# Fitting a helical minibinder to the loops of an EthD protein

The site on this EthD domain-containing protein from Hyphomicrobiales is chemically mixed. Much of it is loop, with hydrophobic side chains scattered among acids and bases, so a binder has to cover greasy patches without leaving nearby charges and backbone groups short of partners.

Target sequence: MIKITYTVFPRVDLDYRTAMRLWMEDHGALVVRHAESLRLVRYVQTPRGVFAAVEAAMARSRSIDPPHPLGLAELYWNSREELDFSFTDPVARNAYRELLEDEKRFAEWKLSSPWIGEERVVIGAEAR

Starting binder, 64 residues: SLFDDLSEESLRALIALLERRPDPQARQYRDMLRRMLPAVKDPDPDQEAYMRWIVRRVERYLAA

The structures and binding effects described here were all computed, and none was measured. Each variant was compared with the reference, the best design up to that point, which stayed in place unless a variant outranked it.

## Around the target's V12 loop

The first variant, Q47V in binder helix 3, ranked far lower. Glutamine had only grazed the target's stretch from V12 to Y16, yet with valine no reliable pose emerged. A short, branched hydrocarbon may be a poor match for this polar loop, though such light contacts hardly explain the size of the drop.

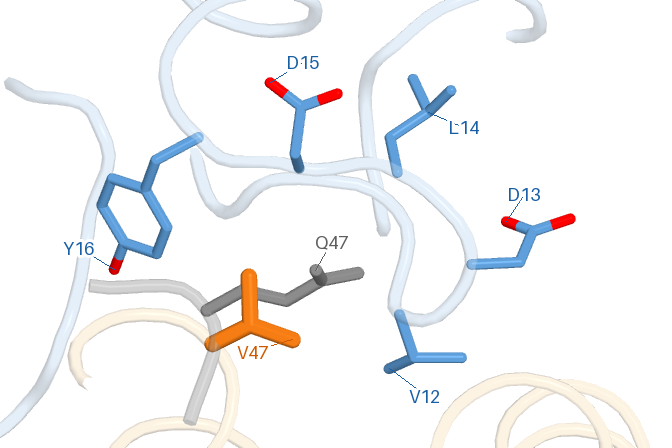
Q47V beside target V12 to Y16, with the old side chain gray, the new one orange and target residues blue. The close-ups each come from a single predicted structure, whose polar contacts are dashed; a bond that most other predictions lack is treated as absent in the text.

Combining R35H in helix 2 with W53K in helix 3 also ranked far lower. The binder's R35 had formed salt bridges with target D13 and E108, while its W53 had packed against target F9, D65, P67 and H68. Histidine lacks arginine's reach and lysine lacks a broad ring, so either could have mattered. The variant could not be placed with confidence.

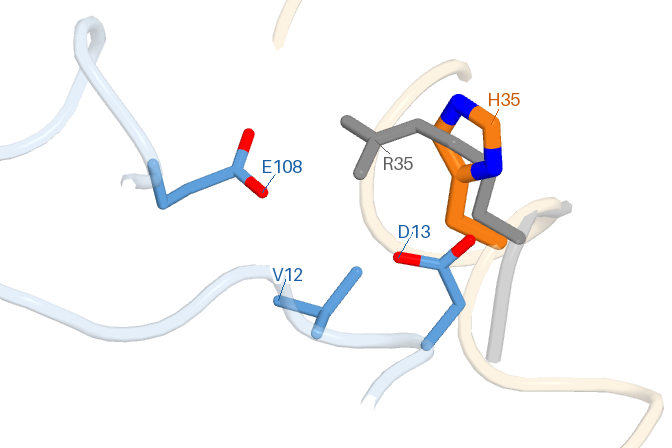
R35H laid onto the earlier design's pose, with target V12, D13 and E108.

M36F, in helix 2, left the ranking about the same. Methionine had packed against target V12, which phenylalanine only brushed. Binder M51 replaced I54 against that valine, and binder Q47 gained a hydrogen bond to its backbone, perhaps evening things out. The mutation was not kept.

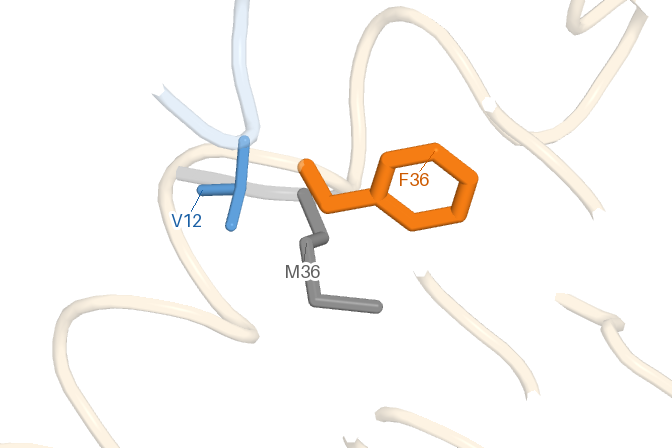
M36F next to target V12.

## The flanks at K110 and Y16

Q28I in helix 2, together with D46E in helix 3, was predicted to bind more tightly. The partners were unchanged: position 28 lay against target K110 and position 46 against target Y16. Isoleucine may suit the hydrocarbon stem of lysine, and glutamate carries its charge farther out than aspartate, but neither effect was isolated. Both mutations entered the reference.

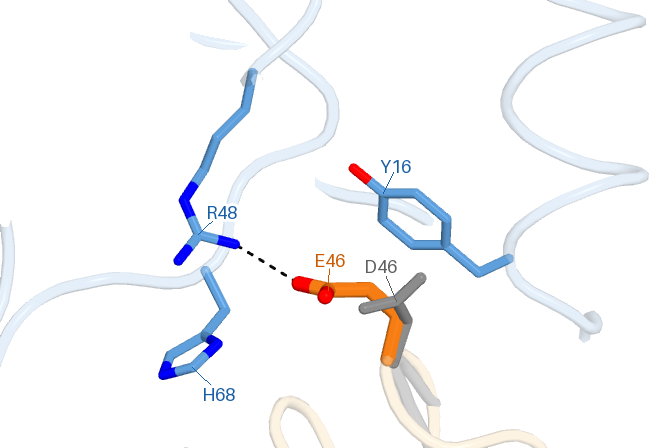
D46E with target Y16, R48 and H68.

## Helix 3 opposite D65

R57E ranked lower. The binder's arginine had made only a glancing contact with target L111, whereas glutamate put a negative charge near target D65. Repulsion between the acids is the likely cost.

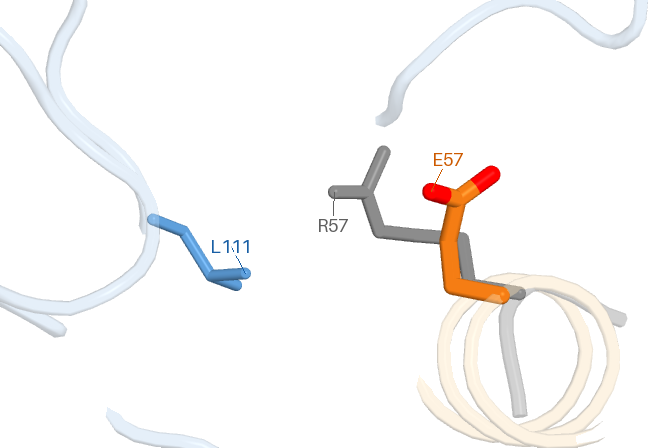
R57E near target L111.

Next door, R56H was predicted to bind more weakly. Arginine had both packed against target D65 and formed a salt bridge with it, while histidine offered just a hydrogen bond. A mostly neutral ring appears to be a poor substitute for a positive charge here.

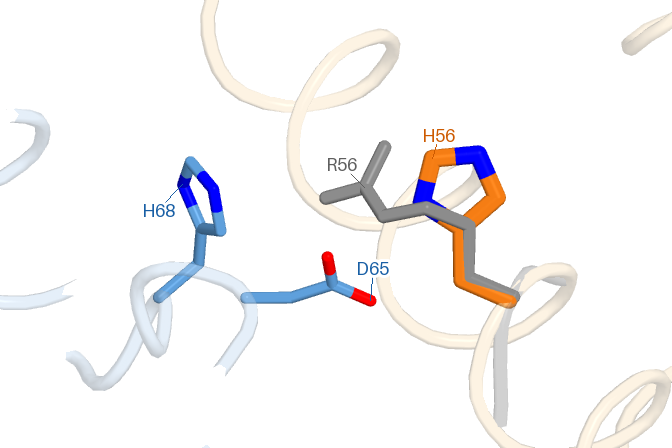
R56H with target D65 and H68.

## Charged contacts across helices 2 and 3

The variant carrying R35L and R60E ranked lower. Leucine gave up the salt bridges to target D13 and E108 and scarcely reached V12 and D13. At position 60, glutamate lost the pairing with target D65 and found no lasting partner. New backbone hydrogen bonds from binder Q47 and W53 evidently did not compensate, and the loss cannot be divided between the mutations.

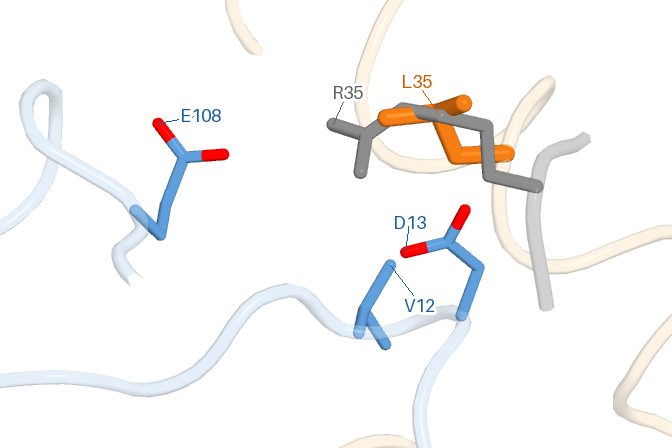
R35L facing target V12, D13 and E108.

R35A with E46A was predicted to bind far more weakly. Alanine at 35 had no charge to offer the target's acids, and binder M32 lost its packing on target V12. Alanine at 46 still lay against target Y16. That makes position 35 the more obvious suspect, although removing the acid at 46 may also have counted.

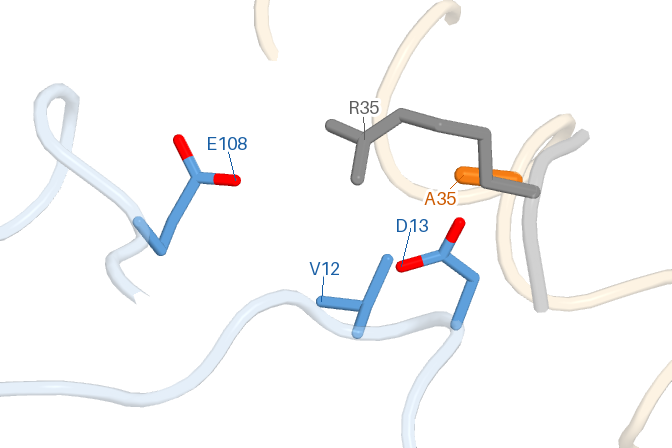
R35A with target V12, D13 and E108.

## Helix 3 along F9, P10 and Y16

Y50H ranked higher and became the reference. Tyrosine had packed against target F9, P10, V12, H68 and L111. The smaller histidine kept only F9 and P10, including the hydrogen bond to the P10 backbone.

Around it, binder A49 met target H68, binder Q47 hydrogen-bonded to the target's V12 backbone, and binder W53 moved its backbone hydrogen bond from target P66 to D65. Binder M32 lost touch with V12. The smaller ring may have let the helix settle more comfortably against the loops.

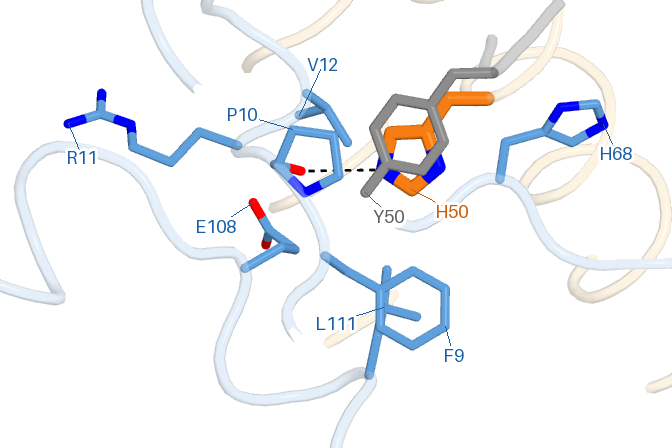
Y50H among target F9, P10, V12, H68 and L111.

E46K plus Q47E ranked far lower. In this reference, binder E46 formed a salt bridge with target R48, which lysine could not do, although it still packed on target Y16. Glutamate at 47 lost the hydrogen bond to the target's V12 backbone and lay against target D15, another acid. Binder D44, in the loop before helix 3, also lost its bond to the Y16 backbone. Either new charge could have been at fault.

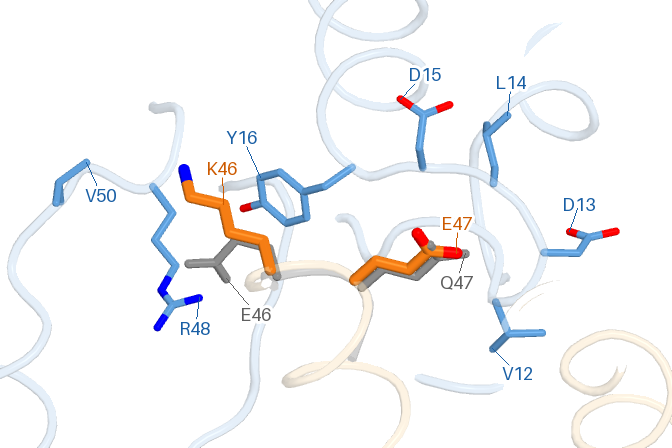
Q47E and E46K with target V12 to Y16 and R48.

## The middle of helix 3

With W53A alone, the design was predicted to bind far more weakly. Tryptophan had spanned target F9, L111 and the loop from D65 to H68, hydrogen-bonding to the D65 backbone. Alanine merely skimmed P66 and H68, and binder H50 shifted from target F9 to V12. As the earlier lysine variant had hinted, this surface seems to need a large, flat side chain.

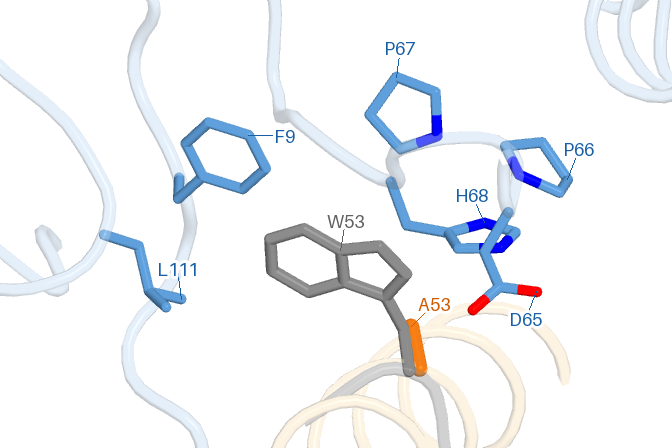
W53A with target F9, D65 to H68 and L111.

Pairing E46I with I54P ranked far lower. Isoleucine still packed on target Y16 but forfeited the salt bridge to target R48. Binder D44 exchanged its hydrogen bond to the Y16 backbone for a salt bridge with target R17. Proline kept position 54's contacts with target V12 and L111, but it lacks the backbone NH that a helix relies on and may have strained helix 3. The two effects were not separated.

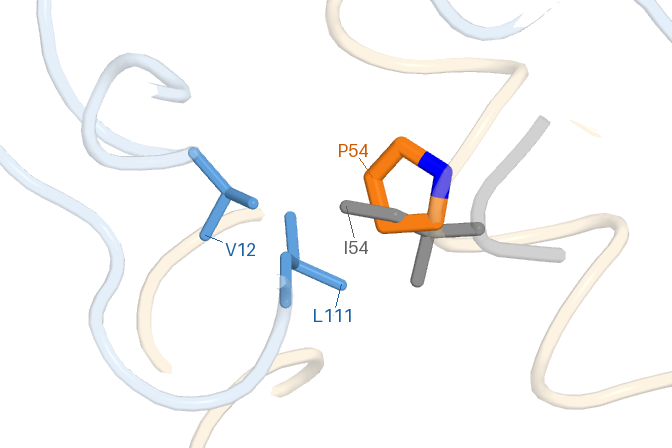
I54P beside target V12 and L111.

## Outside the contact surface

R30L in helix 2, combined with E48R in helix 3, was predicted to bind more tightly, and both mutations were carried forward. Neither binder position touched the target consistently, before or after. The only new feature brought binder D31 near the like-charged target E108, so the contacts do not explain the gain. An indirect effect on the binder's fold or charge distribution is possible.

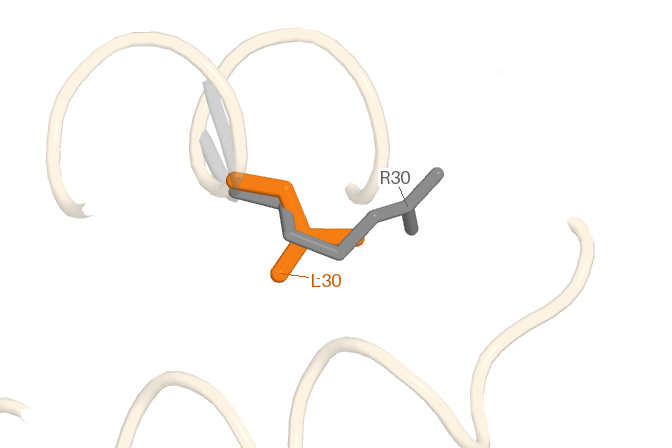
R30L, with no target residue close enough to be drawn.

## Helix 2 opposite D13 and E108

On its own, R35N ranked lower. Arginine had packed on target V12 and D13 and paired with D13 and E108, despite the positive target R11 nearby. Asparagine, polar but short and neutral, made only faint contact with V12 and D13. Binder W53 also lost its packing on target H68.

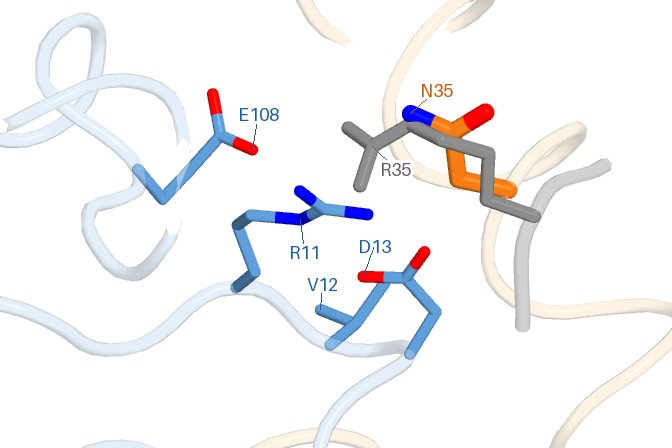
R35N with target R11, V12, D13 and E108.

R35T was predicted to bind far more weakly. Threonine preserved the packing on target V12 and D13 but not the salt bridges, and binder R56 stopped packing on target D65. Taken with the other replacements at 35, this suggests that packing cannot stand in for a long, positive side chain. The contacts leave it unclear why threonine fell further than asparagine, though its branched shape is less suited to a helix.

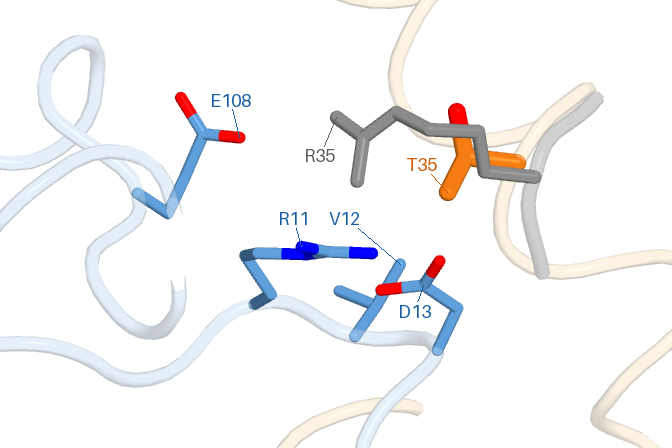
R35T with target R11, V12, D13 and E108.

L14A in helix 1, together with M32K in helix 2, ranked far lower. Binder position 14 had no persistent target contact with either side chain. Lysine at 32 lost methionine's packing on target K110 but kept E108 and L111, adding a salt bridge to E108 and a hydrogen bond to the target's W109 backbone. Burying a charge beside L111 may have cost more than those bonds returned, or trimming the leucine may have loosened the binder's fold.

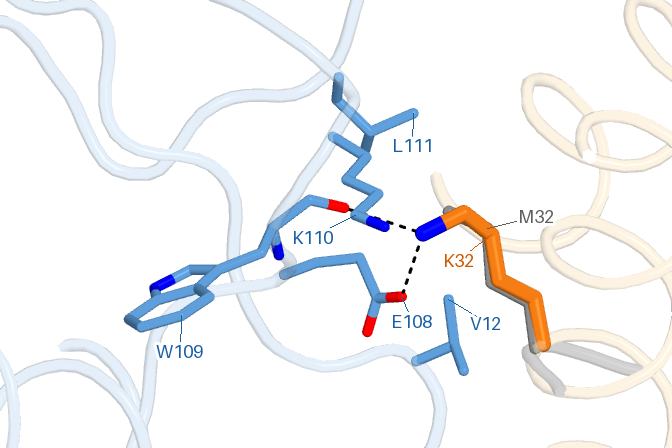
M32K with target V12 and E108 to L111.

## What the site asks of a binder

The best design carried Q28I, R30L, D46E, E48R and Y50H. It ranked far higher than the start, with a confidently predicted interface.

Final binder: SLFDDLSEESLRALIALLERRPDPQARIYLDMLRRMLPAVKDPDPEQRAHMRWIVRRVERYLAA

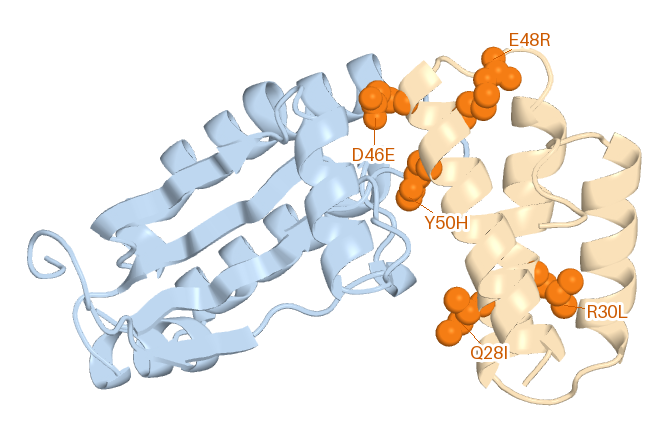
The final complex, with the target pale blue, the binder pale orange and the side chains that differ from the start as orange spheres.

The predictions favor a large aromatic at binder position 53, spread over target F9, L111 and the D65 to H68 loop. Beside it, they prefer histidine to tyrosine at 50, against target F9 and P10. Binder I28, M32, M36 and I54 supply hydrophobic packing around target V12, K110 and L111, though their individual contributions are less certain.

For charge, they favor arginine at binder 35, facing target D13 and E108, and at 56, facing target D65. Arginine at 60 and glutamate at 46, which pair with target D65 and R48 respectively, also look worth keeping, although they were only changed alongside other positions. Glutamine suits binder 47, where it ended up hydrogen-bonded to the target's V12 and L14 backbone.

The predictions argue against short or neutral residues at 35, valine at 47, a small side chain at 53 and new acids near target D65. More tentatively, they also disfavor lysine at 32 and proline within helix 3.